A phenylalanine at the end of a helix, just ahead of a loop bearing lysine, threonine and methionine, is the landmark of this site on a flavin-nucleotide-binding protein from Bacillota. The binder is a 91-residue minibinder. All structures and binding outcomes described here come from computational prediction, not from measurement.

Target sequence: MLPDKVRKLFQEHLWYIATYGDEPNVVPVGFKCVCDDGRLAIGAVLLETTLENIKANGKIAVSCANPLTGEAYQIKGTAKIVTEGEAYEHYQKLTEDTFKGTMSLKCAVIITPEKLINCSPNEHNKEDISL

Starting binder sequence: QPPYTEEEAISKSKEIIKKYDDGKYSFLKSLGTNELKDNNGDPIIILTAIVKSKDGKYAQAKVFFFQDGDFNVQTEQLESTQELLKELLNQ

Predicted starting complex, target first:
């Protein structure tokens, strides 16, 4: 389970999603949530290469930082693409509501955190927190 | 029609924000516009702004402008940055 301050950071700030295929790929995502069960979820509206990489190897890293204070963490884990269920239905409705039906959700992505790394520029930099 | 200039988007957003949520927010500062393409290839214009609620807290507002002239507003609290934003904005 993620510490409360990490959950708050990830709830309030943009996520950068790292995946790989033949090369690294990093994209920002705004449709995101920290789930009550400790997993992360994102809604994929514009993502393409990220989804291809997840399909190929299931590996993902998520970076989030407060740009004003420098507080930052990296979550490493595994990703699963879903096109049904609660997370998918939530982001399908959110996409429809946000864009007044002019855009469509491709899928949702469920992320199981495995490792939490402090990336803040302070005395706790590089501390690992077991999940 | 959506506002195709940043100046027009700001003007329309100020009017929308003034009425949104019973006037809960005041418009402080535009952070700029961005454009997405919808399913038909038509633009969606998004203005992002810092707004202040009547309780004195800062929030981010996004105003979405659609091809048919409709719009949407989303607000998000900036809870972890309130003191810093207050200092930077002299509020």
């Amino acid at each position: 389970m993620l510490p409360d301050k990490v959950r708050k950071l990830f709830q309030e700030h943009l996520w950068y999603i790292a995946t790989y295929g033949d090369e690294p790929n990093v994209v920002p995502v705004g449709f995101k949530c920290v789930c009550d069960d400790g997993r992360l979820a994102i809604g994929a509206v514009l993502l393409e290469t990220t989804l291809e990489n997840i399909k190929a190897n299931g590996k993902i890293a998520v970076s989030c930082a407060n740009p004003l204070t420098g507080e930052a963490y990296q979550i490493k884990g595994t990703a699963k693409i879903v096109t049904e269920g609660e997370a998918y239905e939530h982001y399908q409705k959110l996409t429809e509501d946000t864009f007044k039906g002019t855009m469509s959700l491709k899928c949702a992505v469920i992320i199981t955190p495995e490792k939490l790394i402090n990336c803040s520029p302070n005395e706790h930099n590089k501390e690992d927190i077991s999940l | 029609q959506p506002p195709y200039t940043e100046e027009e988007a700001i003007s329309k957003s100020k009017e929308i924000i003034k009425k949104y949520d019973d006037g809960k927010y005041s418009f402080l500062k535009s952070l700029g516009t961005n454009e997405l393409k919808d399913n038909n290839g038509d633009p969606i214009i998004i203005l992002t702004a810092i707004v202040k609620s009547k309780d004195g807290k800062y929030a981010q507002a996004k105003v979405f402008f659609f091809q048919d002239g409709d719009f949407n507003v989303q607000t998000e609290q900036l809870e972890s940055t309130q003191e810093l934003l207050k200092e930077l904005l002299n509020q």

That phenylalanine is the target's F99, and the binder's strands meet it with L36, F64 and F66. Nearby, binder N39 reaches the target loop at T102, M103 and S104, while the binder's second helix faces target E12, H13 and L68. Each design below is compared with the working design, the best so far, which at first is the starting sequence.

The first design combines D38V and D70Y, and is predicted to weaken binding greatly. Both aspartates lie on strands, where D38 rests against target T102 and D70 forms a salt bridge with target K100. Tyrosine cannot supply that charge pairing, but the variant has no reliable modelled position on the target, so the cause is uncertain.

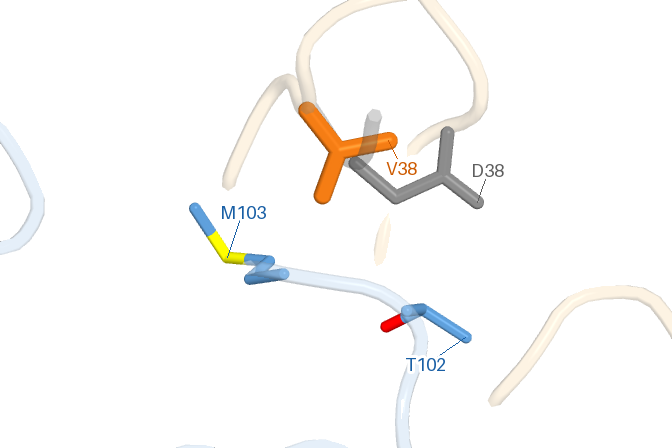
D38V is overlaid on the earlier design's pose, with the old side chain in gray, the new one in orange, and target T102 and M103 in blue. Here and below, any dashes link polar atoms that lie close in one sampled model; only those that persist from model to model count as bonds in the text.

Pairing D38Y with F66W is also predicted to weaken binding sharply. Binder F66, on the third strand, lies against target F99 and K100, close to where D38 meets target T102. Larger rings may crowd this stretch, although the new contacts cannot be modelled with confidence.

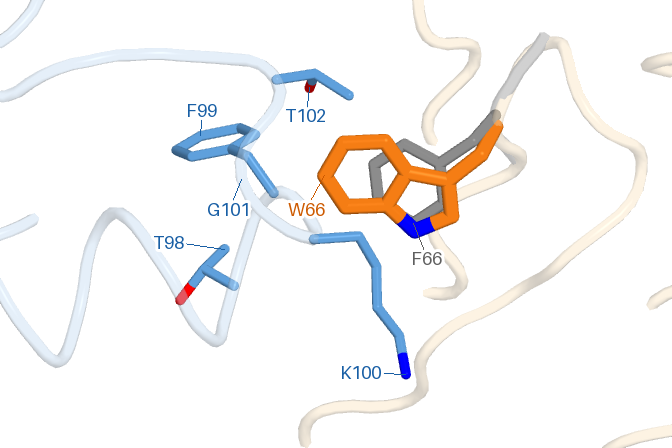
F66W is overlaid on the earlier pose, beside target residues T98 to T102.

With L36S and N72D, predicted binding is much weaker. L36 gives target F99 a hydrophobic partner, and N72, on the fourth strand, hydrogen-bonds to the backbone of target D97 and T98. No dependable complex emerges, but serine offers little nonpolar surface and aspartate lacks the amide's hydrogen-bond donor, so either could be costly.

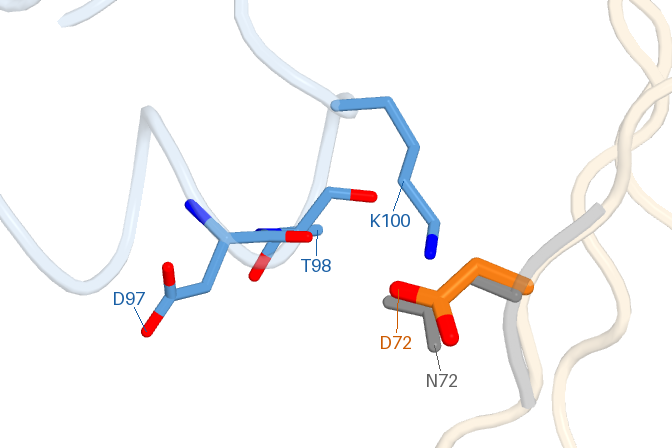
N72D is superimposed on the earlier pose, near target D97, T98 and K100.

D70W and S80N together are predicted to weaken binding. The first removes the charge that pairs with target K100. The second replaces a small helix residue that hydrogen-bonds to target E12, H13 and N66. The variant's placement is too uncertain to show what either new side chain does.

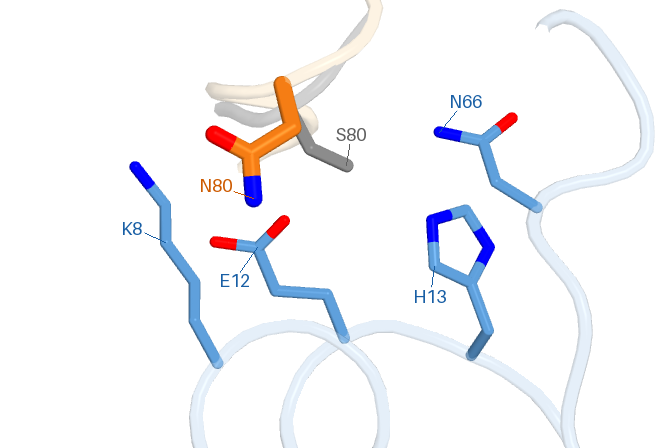
S80N is set onto the earlier pose, among target K8, E12, H13 and N66.

The next design carries Q74K and S80E, and is predicted to strengthen binding greatly. On the fourth strand, Q74's hydrogen bond to target T98 gives way to packing by the lysine. E80 trades the serine's hydrogen bonds for contact with target E12, bringing like charges close, and binder T81 loses its contact with target L68. These contacts do not readily explain the gain. Both changes enter the working design.

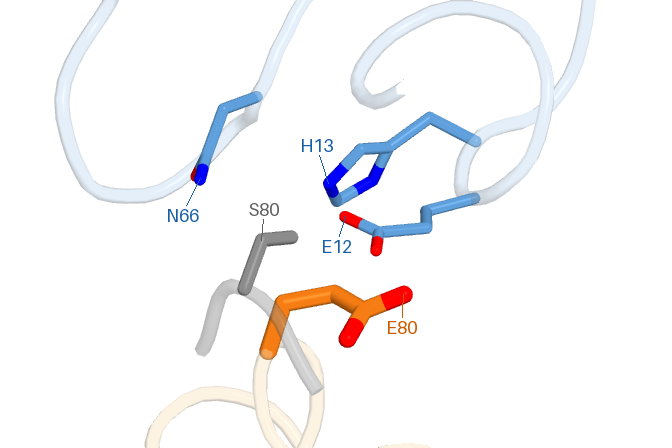
S80E is shown with target E12, H13 and N66.

D38A with E80A leaves predicted binding about the same. A38 still rests on target T102. A80 removes the like charge beside target E12 but only grazes target H13 and L68, while binder T81 regains its contact with L68. Neither acid seems essential here, though opposing effects could cancel. The working design keeps D38 and E80.

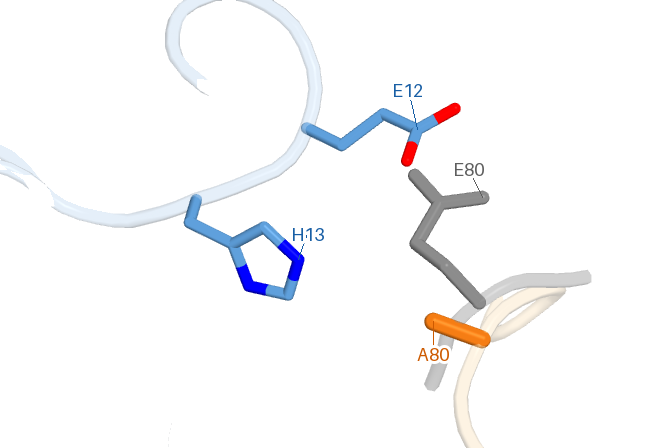
E80A appears beside target E12 and H13.

N39Q plus E83G is predicted to weaken binding. Glutamine retains most of what N39 does, including the main-chain pairing with target T102 and the hydrogen bond to target S104, but loses the side-chain bond to T102's backbone. G83 gives up a faint contact with target L68, and binder E80 no longer leans on target E12. The longer amide may fit less well, and glycine may loosen the helix.

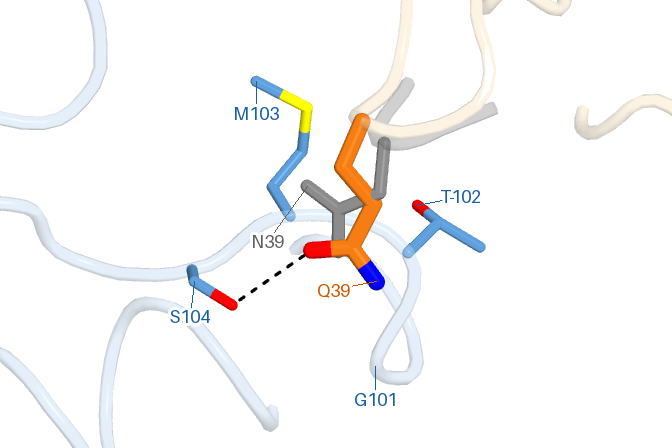
N39Q is shown against the target loop from G101 to S104.

Introducing I44W and F71M is predicted to weaken binding substantially. I44, on the second strand, touches target M103, and tryptophan reaches target F99 as well. Despite added contacts from binder N39 and F66, L36 loses its hold on F99 and D70 its salt bridge to target K100. Position 71 only skims K100 with either side chain. The large ring plausibly displaces a useful neighbour.

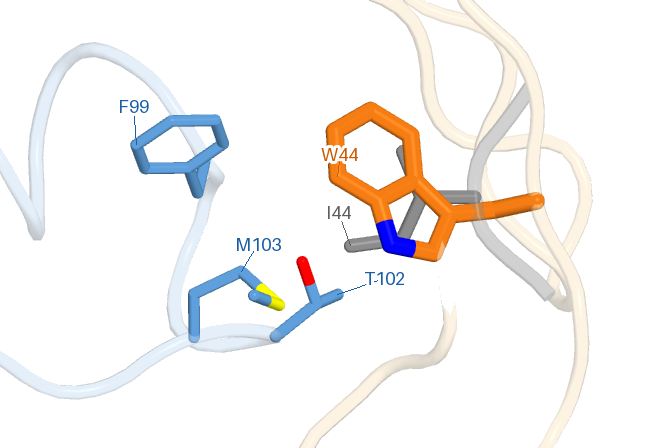
I44W is drawn with target F99, T102 and M103.

For N72Y with L84M, the prediction is much weaker binding. Tyrosine removes the compact amide that bonds to the backbone of target D97 and T98, while methionine replaces a helix leucine lying against target L68. Both aspartate and tyrosine at 72 now accompany large losses, which suggests the amide matters, but neither is tested alone or yields a trustworthy complex.

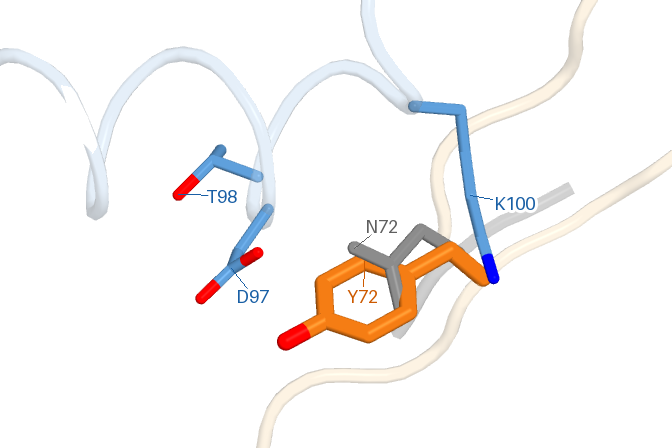
N72Y appears with target D97, T98 and K100.

A design with N39T and I44R is predicted to weaken binding severely. Both original residues touch target M103. Threonine may be too short to reproduce the asparagine's hydrogen bonds, and arginine puts a charge where isoleucine met a nonpolar side chain. This remains inference, since the binder cannot be placed reliably.

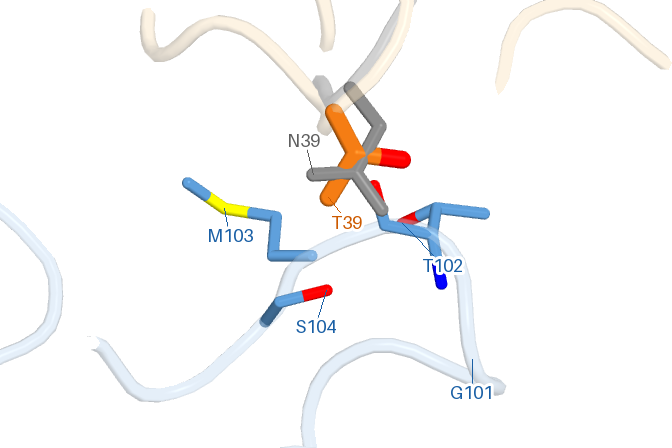
N39T is overlaid on the earlier pose, along target G101 to S104.

Combining N39S and L84W makes predicted binding far weaker. S39 keeps the hydrogen bonds to target T102, but loses the bond to target S104 and the packing against T102 and M103. W84, though larger than leucine, hardly reaches target L68. The binder also shifts as a whole, and its E80 comes away from target E12.

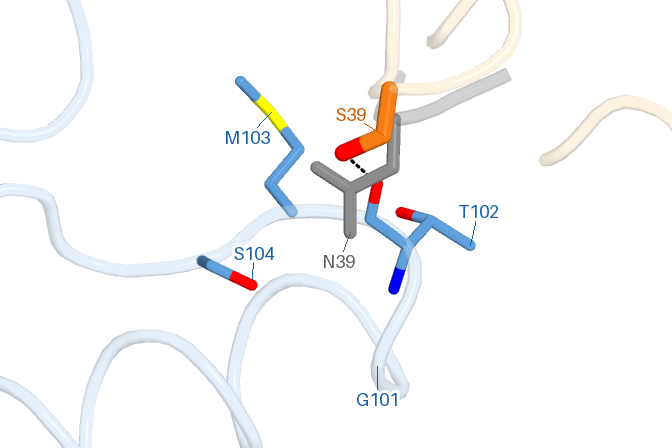
N39S is shown beside target G101, T102, M103 and S104.

E80H and E87Q, both in the second helix, are predicted to strengthen binding. Histidine stays against target E12, removes the like charge and adds a hydrogen bond to that residue's backbone. Q87 lightly brushes target L68, where E87 had no lasting contact. A better match to E12 is a reasonable explanation, though the changes are not separated. Both are carried forward.

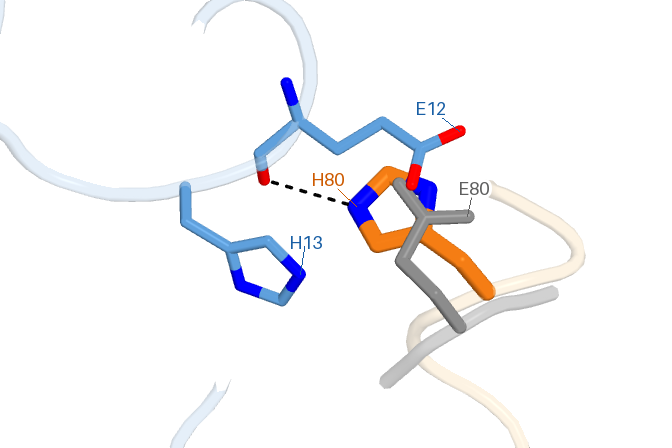
E80H is drawn next to target E12 and H13.

D38A together with H80S is predicted to weaken binding. A38 maintains contact with target T102, but its neighbour N39 loses the side-chain bond to T102's backbone. S80 hydrogen-bonds to target E12 and H13 without the histidine's packing, and binder E83 slips off target L68. The cost could arise in either region.

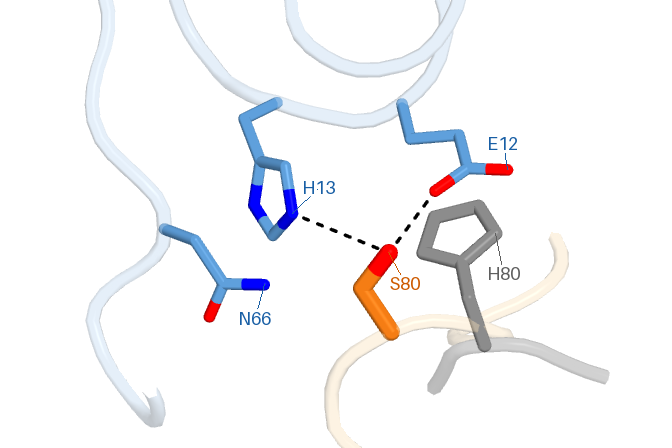
H80S is shown among target E12, H13 and N66.

With H80N and Q87M, binding is predicted to weaken. Asparagine hydrogen-bonds to target E12, but lacks the ring's packing and its bond to the backbone. M87 makes no lasting contact, and binder E83 again loses target L68. The helix seems to cover less of the target, which may account for the result.

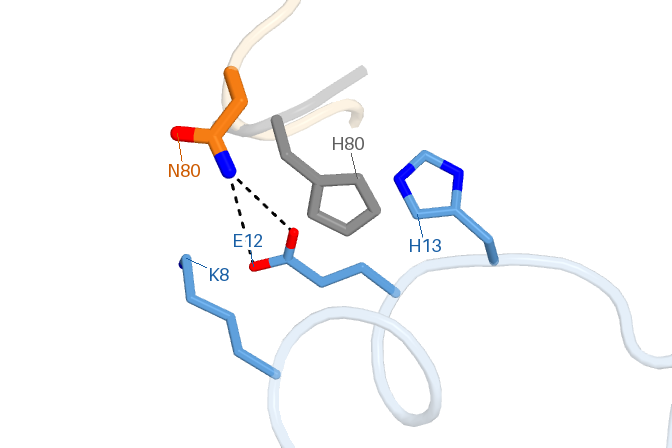
H80N appears near target K8, E12 and H13.

L36V and D38E, both on the first strand, are predicted to weaken binding greatly. The original residues meet target F99 and T102, respectively, and the variant finds no convincing position. Valine may fall short of the phenylalanine, or glutamate may be too long for its place. Changes that preserve chemical class can still alter fit.

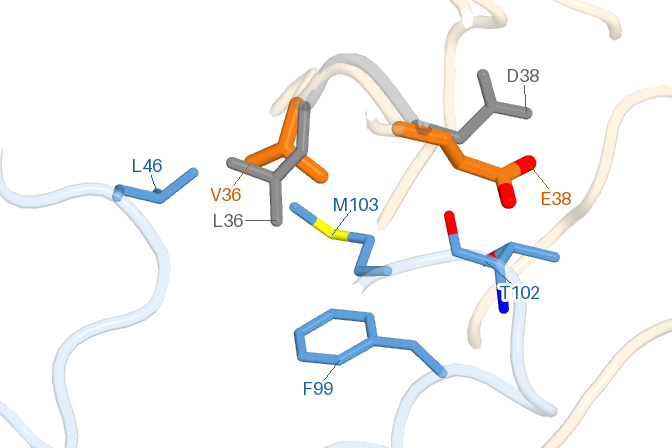
L36V and D38E are overlaid on the earlier pose, with target L46, F99, T102 and M103.

Pairing L78Y with H80S is predicted to strengthen binding. L78, in a binder loop, has no steady partner, whereas tyrosine lies against target E12. S80 hydrogen-bonds to target E12 and H13, and binder Q87 settles onto target L68. Since H80S fared worse alongside D38A, one reading is that tyrosine supplies the packing that serine lacks. The working design takes both changes.

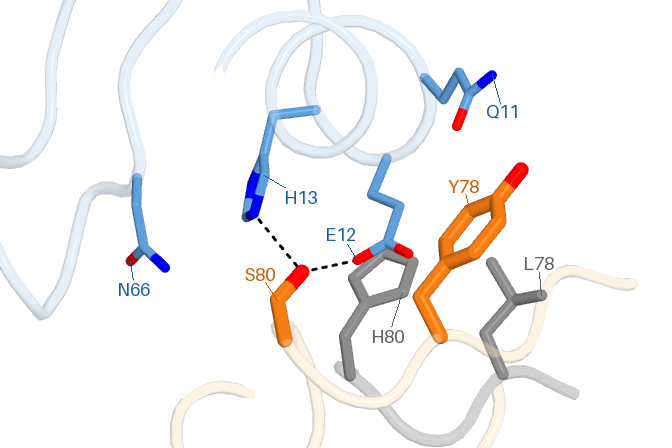
L78Y and H80S are shown with target Q11, E12, H13 and N66.

N39D with T81Y is predicted to weaken binding sharply. Aspartate keeps the asparagine's shape and packing, and even adds a bond to the backbone of target S104, but its side chain cannot donate one to the backbone of target T102. Y81 reaches target P67, where threonine only grazed target E12 and H13, while binder E83 loses target L68. The new contacts apparently do not compensate.

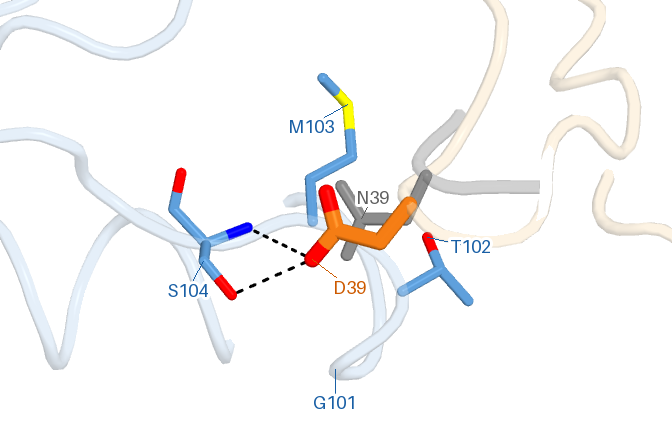
N39D is drawn against target residues G101 to S104.

Bringing N39S and I44W together gives much weaker predicted binding. Each repeats its earlier pattern: serine bonds to target T102 but lets go of M103 and S104, and tryptophan spans target F99 and M103 while binder L36 loses F99. Extra bulk at 44 does not appear to make up for a smaller residue at 39.

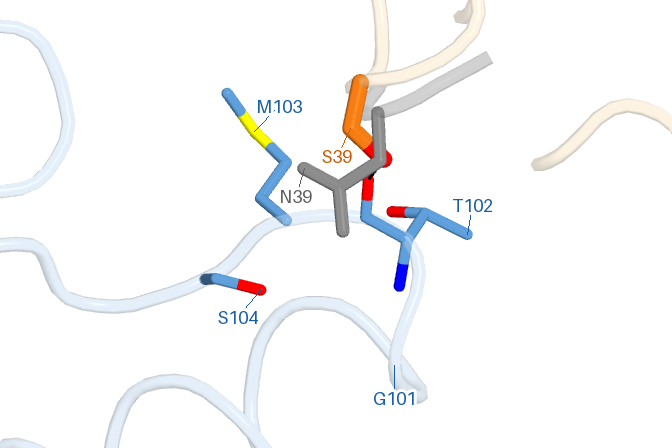
N39S appears alongside the target loop, G101 to S104.

D70M and F71A, on the fourth strand, are predicted to weaken binding greatly. In the current working design, both original residues only skim target K100. Methionine makes fuller contact with it and alanine remains marginal, so the interface does not explain the loss. F71 might instead support the binder's own fold. Neither change is kept.

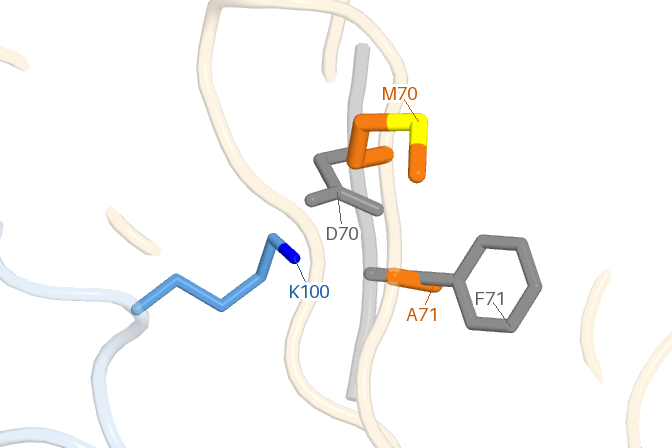
D70M and F71A are shown beside target K100.

The best design overall is the one that introduced L78Y and H80S. It differs from the start by Q74K, L78Y and E87Q, with position 80 back at serine. Its interface is modelled with confidence, and it is predicted to bind far more strongly than the starting binder.

Final binder sequence: QPPYTEEEAISKSKEIIKKYDDGKYSFLKSLGTNELKDNNGDPIIILTAIVKSKDGKYAQAKVFFFQDGDFNVKTEQYESTQELLKQLLNQ

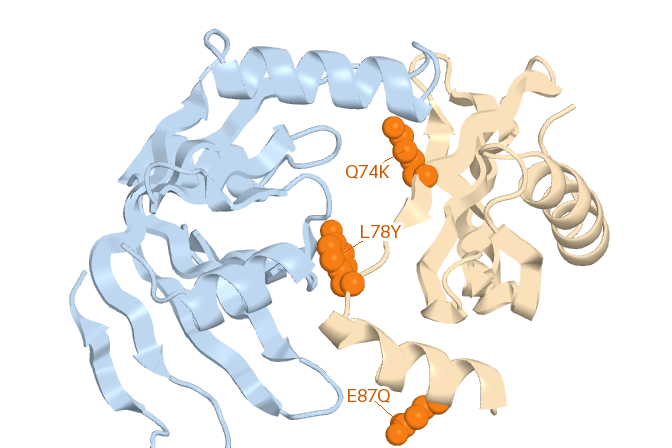
The whole final complex shows the target in pale blue and the binder in pale orange, with Q74K, L78Y and E87Q as orange spheres.

Against this target, the predictions favor a fitted hydrophobic surface around target F99 and M103, supplied by binder L36, I44, F64 and F66. Beside it, they favor asparagines that hydrogen-bond to the target's backbone: N39 at T102, and N72 at D97 and T98. Every design replacing either asparagine fares worse, though always with a second change present. Lysine at binder position 74, against target T98, accompanies the largest predicted gain.

Around target E12 and H13, the preferred arrangement combines packing with hydrogen bonding, best provided by an aromatic Y78 and a small, polar S80. Binder E83, L84 and Q87 complete the interface by covering target L68. The predictions argue against tryptophan or arginine at 44, smaller residues at 36, larger ones at 38, 66 or 84, and replacing D70 or F71 merely because their contacts look slight. They favor added contact when the existing fit around target F99 and the loop that follows it stays intact.